Nanobody binding to a Moraxella atlantae thioesterase

The starting design is a 122-residue nanobody that lays its CDR3 along a strand of a thioesterase from Moraxella atlantae, while CDR2 meets nearby helix ends and loops. All structures and binding effects described here are predicted by computation rather than measured in a laboratory.

Target sequence: MTTHHTIPDQTLSAQTLSHPVLQDYDVIYPQIVDWGDMDAFNHVNNVVYYDYAQRARVYLLQLLGMFNQYNTTVVVASSCRFVRPVVFPDTLAIGIRITHIGTTSMTYSYHYVSQAQQEVVATAESVLVFVDRNGQKRPISDDERRDLMKYYQAPSHA

Starting nanobody: EVQLLESGGGEVQPGGSLRLSCAASGFTFSDNVMSWYRQAPGKQREWVSTIRKNGRTTYAESVKGRFTISRDNAKNTLYLQMSSLRAEDTAVYYCAKKNPIIIGASNEPESWGQGTLVTVKP

A model of the two together, with the target as the first chain:
């Protein structure tokens, strides 16, 4: 189906896609690093990593048919661990998965693998809740839960 | 050509156990993520369990603690050990070869077996 976002030109290399960390992910979002994403310290600004995560999540929600006015979610927490600075030019392979599905909430987890560096450069986590038309938290429906389970991957160890 | 052949289904009493197998050919089994799905009469196909190339496993909440997915890469065989079976586990169980989705790229569709019927008596 048509997407609202310009899909990045490329092409993640076979070497990047074979990175061991990415083998834990069913969905990979290629994110081009723009030169305008860098700050005065000549690295991608830390805040931009959160925008990259949001973009990957929007595409996952579109795959689920959940990016619409009837499946409204709000972010209640986000975190990012910055492992290696990212510099233009680069393309990031961002693996995204759901690691928790609660009564009203879900947790997304991300790994950012740099094509230029062939390394994990960041990890992130987002906690979202479903809300009704009044902005109040609501339970995830049975149909929504079934669909979210397509991309759910519980932590391997308790 | 990918081929996935499920076996091991049958009738079982509540609380009983079954072990399903899926013989795989036509692809490099050890390089692929494998899953089990099931479809009960009149219902949509639902995900049951996944095992990754590195051996990591995940389970649907409804089967966690009762089902165990495993693989034997030397025999190109995927397994599902089912225990503490309940009437709601009655379904046709399907083996699937899972392909990652790379957004914006051409991706291969998932491959499915023909299924094996599991019936848990009332």
């Amino acid at each position: 189906m048509t997407t609202h976002h310009t899909i990045p030109d490329q092409t993640l290399s076979a070497q990047t896609l074979s990175h061991p960390v990415l083998q834990d992910y069913d969905v990979i979002y290629p994110q081009i690093v723009d030169w305008g994403d860098m700050d005065a310290f000549n690295h991608v600004n830390n805040v931009v990593y959160y925008d990259y995560a949001q973009r990957a999540r929007v595409y996952l929600l579109q795959l689920l048919g959940m990016f619409n006015q009837y499946n409204t979610t709000v972010v209640v927490a986000s975190s990012c661990r910055f492992v290696r600075p990212v510099v233009f030019p680069d393309t990031l392979a961002i693996g995204i998965r759901i690691t928790h599905i609660g009564t009203t909430s879900m947790t997304y987890s991300y790994h950012y693998v740099s094509q230029a560096q062939q390394e994990v450069v960041a990890t992130a986590e987002s906690v979202l809740v479903f809300v009704d038309r009044n902005g109040q938290k609501r339970p995830i429906s049975d149909d929504e839960r079934r669909d979210l389970m397509k991309y759910y991957q519980a932590p391997s160890h308790a | 050509e990918v081929q996935l052949l499920e076996s091991g289904g049958g009738e079982v009493q509540p609380g009983g156990s079954l072990r399903l197998s899926c013989a795989a050919s036509g692809f490099t089994f050890s390089d692929n993520v494998m899953s089990w799905y099931r479809q009960a009469p009149g219902k949509q196909r639902e995900w049951v369990s996944t095992i990754r190339k590195n051996g990591r496993t995940t389970y649907a909440e409804s089967v966690k603690g009762r089902f165990t997915i495993s693989r034997d890469n030397a025999k190109n065989t995927l397994y599902l050990q089912m225990s503490s079976l309940r009437a709601e586990d009655t379904a046709v169980y399907y083996c699937a070869k899972k392909n990652p989705i790379i957004i914006g790229a051409s991706n291969e569709p998932e491959s499915w077996g023909q299924g094996t019927l599991v019936t848990v008596k009332p």

Numbering is sequential along each chain, not by an antibody scheme. Binder I101 and I103 pair backbone to backbone with the target stretch from D26 to I28. The I101 side chain meets target L63 and Y151, I102 meets target L17 and P30, and I103 meets target V27, Y29 and Y59. Binder R52 forms a salt bridge with target D26, which binder K98 and P100 also touch. Every substitution is in the nanobody, and each mutant is compared with its parent, the best design so far.

The first mutant, R to G at position 56 with K to R at position 98, ranks about level with the parent. Position 56 gives up faint contact with target D24 and S156, while R98 gains a salt bridge to target D26 and a hydrogen bond to the target's K150 backbone. The pose shifts and binder R52 and N54 lose hydrogen bonds, so gains and losses may cancel.

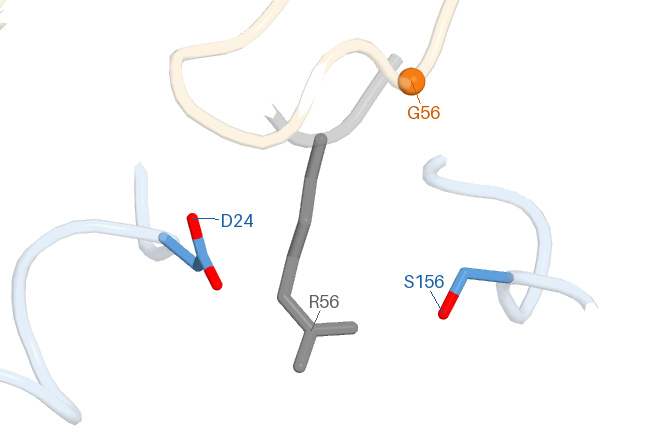
R to G at position 56 near target D24 and S156, with the old side chain gray, the new residue orange and target residues blue. Here and below, any dashes link polar atoms that lie close in one sampled model; the text counts only contacts that most of the models share.

K to W at position 53 ranks worse. Tryptophan rests against target Q23 as lysine does and adds a hydrogen bond to its backbone. Binder R52 trades its hydrogen bond with target Q153 for one with that same backbone, possibly a poor exchange.

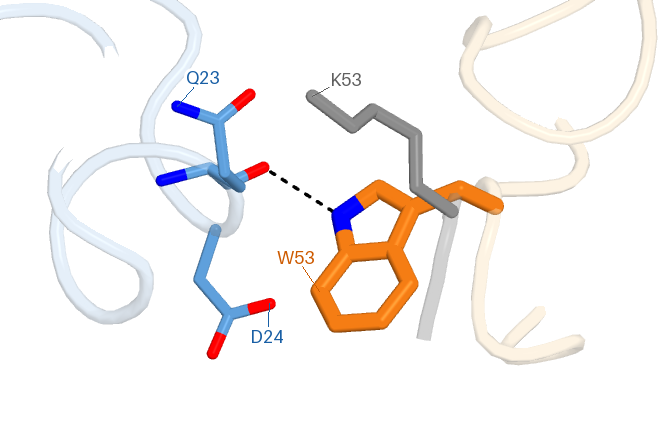
K to W at position 53, beside target Q23 and D24.

With R to S at position 56, Y to V at position 59 and I to L at position 101, predicted binding is reduced. Leucine keeps the backbone pairing and target L63 but loses target Y151. Binder positions 56 and 59 have little contact to lose, though R52 and N54 again lose hydrogen bonds. No single substitution can be blamed.

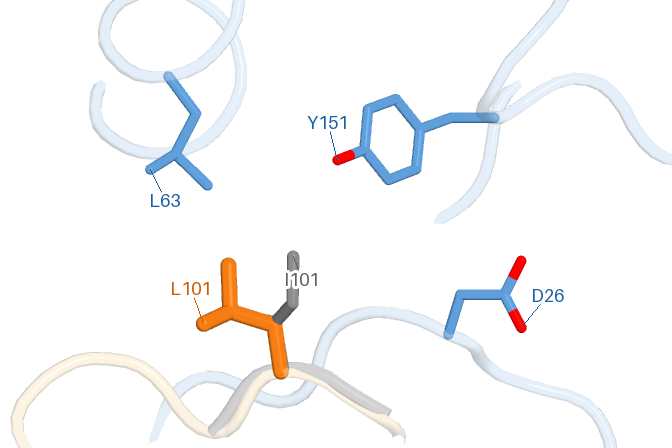
I to L at position 101, with target D26, L63 and Y151.

Combining K to E at position 98 with I to F at position 103 ranks far worse. No reliable binding arrangement emerges. Glutamate may be repelled by target D26, and phenylalanine may be too bulky for the isoleucine's site.

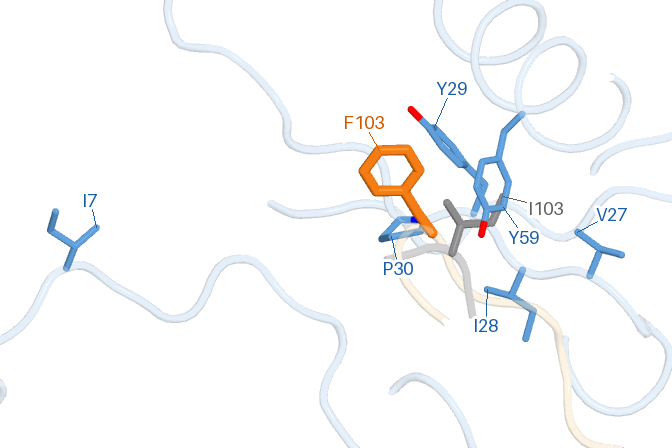
I to F at position 103, among target V27, I28, Y29 and Y59.

R to N at position 52, R to N at position 56 and G to M at position 104 together reduce predicted binding sharply. The complex is too uncertain for contacts to be read. Of the replaced residues only R52 is firmly engaged, so losing its salt bridge is a plausible cause.

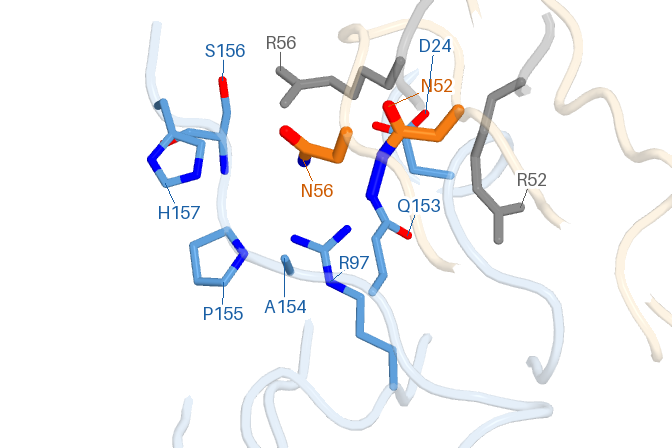
R to N at positions 52 and 56, near target D24, Q153 and S156.

A mutant carrying R to E at position 52, Y to L at position 59 and I to L at position 103 ranks far worse. It cannot be placed dependably on the target. An acid facing target D26 could be responsible, as could the altered branching at position 103.

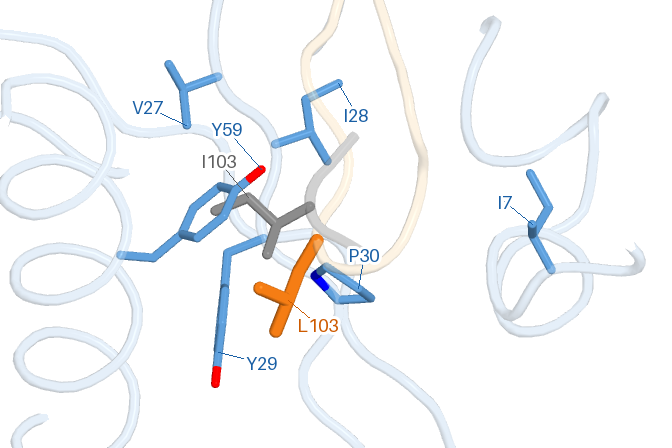
I to L at position 103, among target V27, I28, Y29 and Y59.

For R to Q at position 52, K to Y at position 98 and I to M at position 103, predicted binding is greatly reduced. The pose is again unresolved. Positive charge disappears from around target D26 just as a strand-pairing isoleucine changes, and the effects cannot be separated.

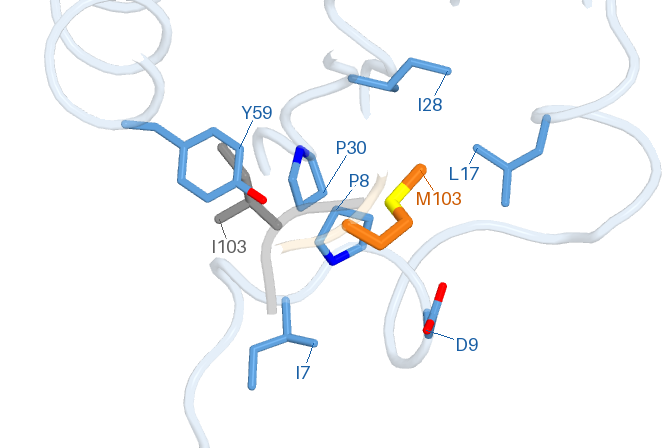
I to M at position 103, with target I28, P30 and Y59.

V to T at position 33, R to Q at position 56 and P to R at position 100 improve predicted binding, and this mutant becomes the parent. Where proline touches only target D26, R100 also lies against L17, Y25 and I28 and hydrogen bonds to the target backbone at L17 and L22. Binder Q56 settles against target Q153 and A154, bonding to the latter's backbone, while T33 makes no lasting contact. In the shifted pose, binder K98 reaches the target's K150 backbone, CDR2 lets go of target D24, and I101 leaves target Y151.

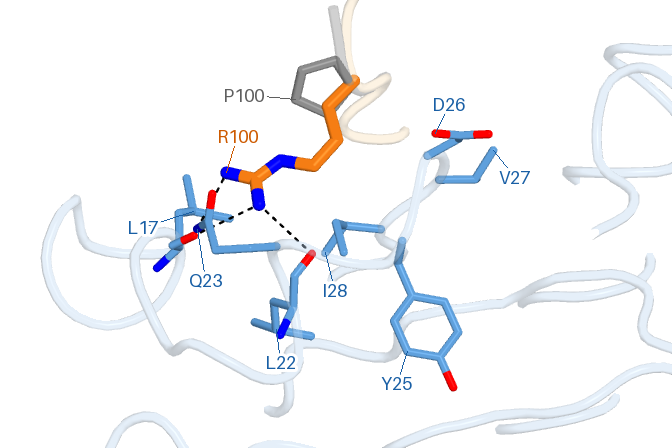
P to R at position 100, with target L17, L22, Y25, D26 and I28.

Reverting R to P at position 100 ranks worse. Contact shrinks back to target D26 alone. This isolates a contribution from arginine, probably because its long side chain can cover the surface and donate hydrogen bonds to backbone carbonyls.

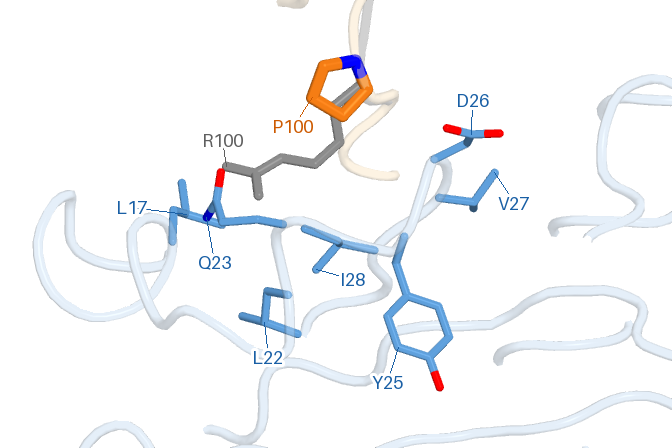
R to P at position 100, with target L17, L22, Y25, D26 and I28.

Q to R at position 56, K to R at position 98 and S to P at position 106 reduce predicted binding. R98 gains the salt bridge to target D26, but position 56 loses its hold on target Q153 and A154 and brings a positive charge near target R97, which may outweigh the gain. Binder position 106 has no stable contact either way.

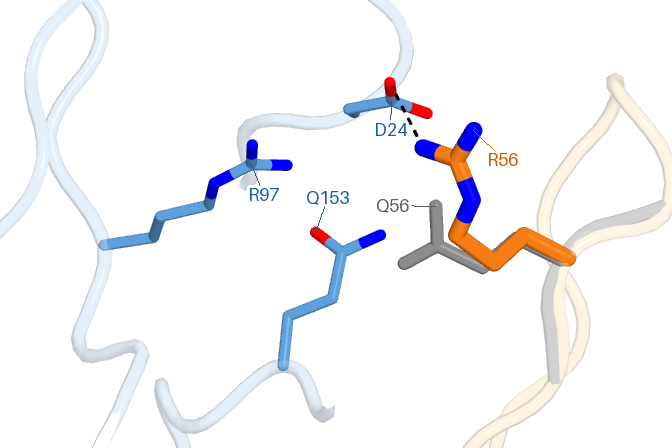
Q to R at position 56 near target D24, R97 and Q153, with the old binder laid onto the new pose.

K to R at position 98 with E to D at position 108 ranks better, and both are carried forward. R98 keeps lysine's hydrogen bond to the target's K150 backbone and adds the salt bridge to D26, a double role that suits its broad guanidinium group. Neither acid at position 108 engages the target, so arginine is the likelier contributor, although it is never tested alone.

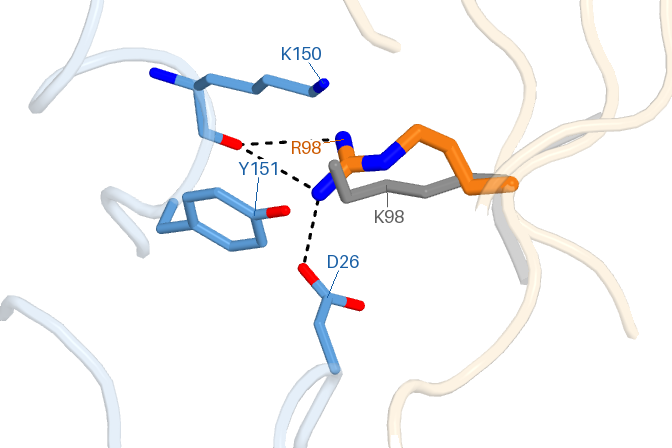
K to R at position 98, with target D26, K150 and Y151.

N to Q at position 107 improves predicted binding and joins the parent. Neither amide makes persistent contact with the target, so the contacts do not explain the gain.

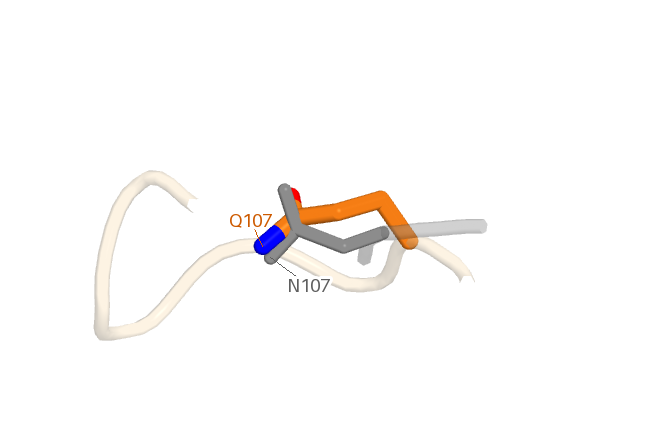
N to Q at position 107, with no target residue close enough to draw.

In this parent, R to P at position 100 ranks far worse. The hydrogen bonds to target L17 and L22 vanish, and proline only grazes target Y25 and D26. That sparser remaining contact may be why the penalty is larger than before.

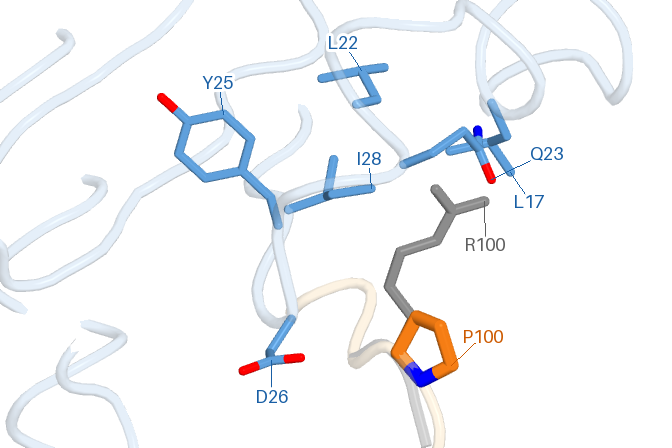
R to P at position 100, beside target L17, L22, Y25 and D26.

With T to K at position 33, predicted binding is greatly reduced. Threonine merely brushes target D26, whereas lysine forms a salt bridge with it. However, binder R98 loses its contacts with both target D26 and K150, suggesting that lysine displaces a more valuable partner.

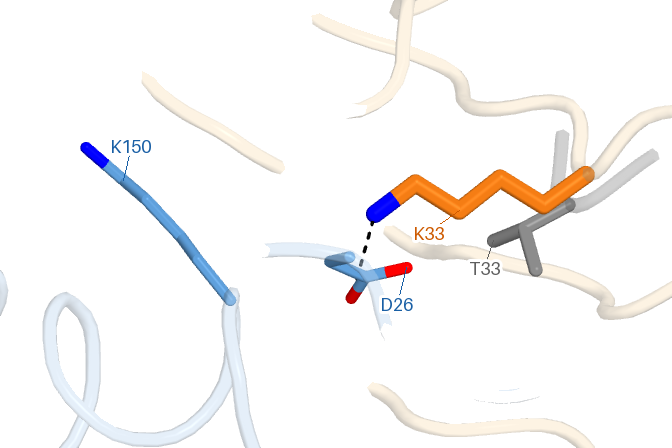
T to K at position 33, with target D26 and K150.

I to K at position 102 ranks worse. Isoleucine covers target L17, I28 and P30, but lysine retains only L17, and neighboring binder I103 loses its backbone pairing with target I28. A charge on this nonpolar patch appears to unsettle the strand.

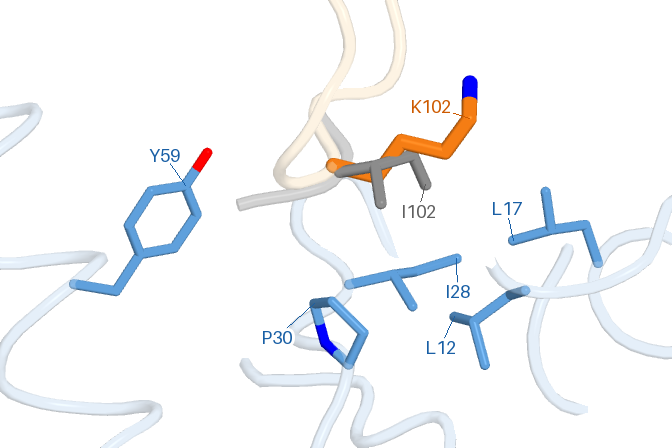
I to K at position 102, with target L17, I28 and P30.

F to V at position 29, Q to G at position 56 and S to P at position 106 give a mutant that ranks far worse. Glycine abandons target Q153 and A154, and binder R98 sits less snugly against target D26. Binder positions 29 and 106 lack stable contacts before and after but could alter loop shape, so the cause remains open.

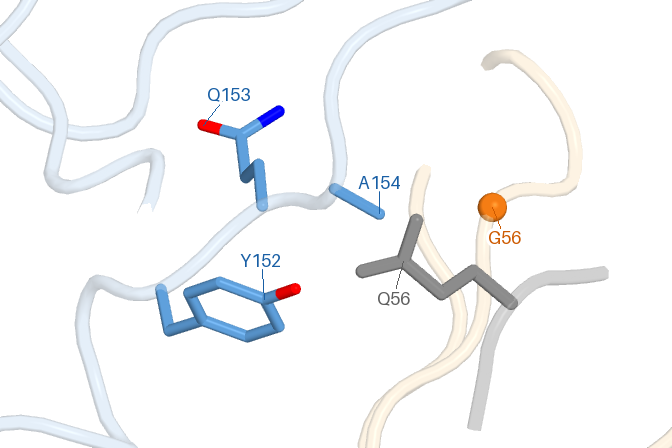
Q to G at position 56, beside target Y152, Q153 and A154.

The best design overall carries V to T at position 33, R to Q at position 56, K to R at position 98, P to R at position 100, N to Q at position 107 and E to D at position 108. It ranks far better than the start, and its interface is predicted with confidence.

Final nanobody: EVQLLESGGGEVQPGGSLRLSCAASGFTFSDNTMSWYRQAPGKQREWVSTIRKNGQTTYAESVKGRFTISRDNAKNTLYLQMSSLRAEDTAVYYCAKRNRIIIGASQDPESWGQGTLVTVKP

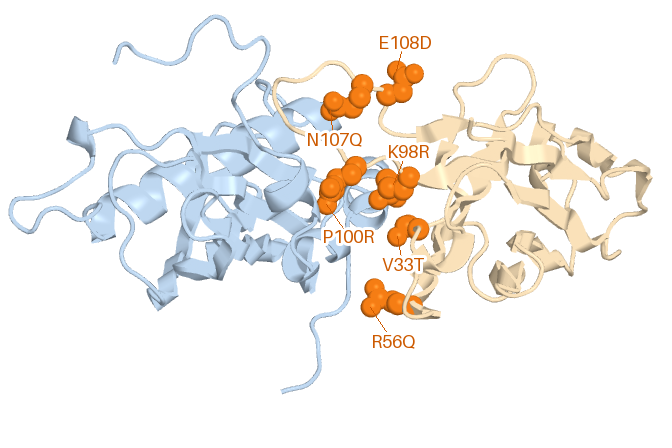
The final complex, with the target pale blue, the binder pale orange and side chains that differ from the start as orange spheres.

Against this target, the predictions favor a CDR3 that pairs with the target backbone from D26 to I28, with isoleucines at binder positions 101 to 103 covering the adjacent nonpolar surface. They favor arginines at positions 52 and 98 around target D26, and most clearly at position 100, reaching the target's L17 and L22 backbone. Neutral glutamine at position 56 appears to suit the target loop at Q153 and A154, while binder framework residues Y37 and W47 rest on the target helix around K150. Glutamine at position 107 helps for unexplained reasons.

The predictions disfavor proline at binder position 100, tryptophan at 53, lysine at 102, and a lysine at 33 that competes for target D26. Replacing R52, Q56, I101 or I103, or putting an acid at position 98, also looks risky, though that evidence comes only from combined substitutions. A new salt bridge or hydrogen bond is best judged alongside the contacts it displaces.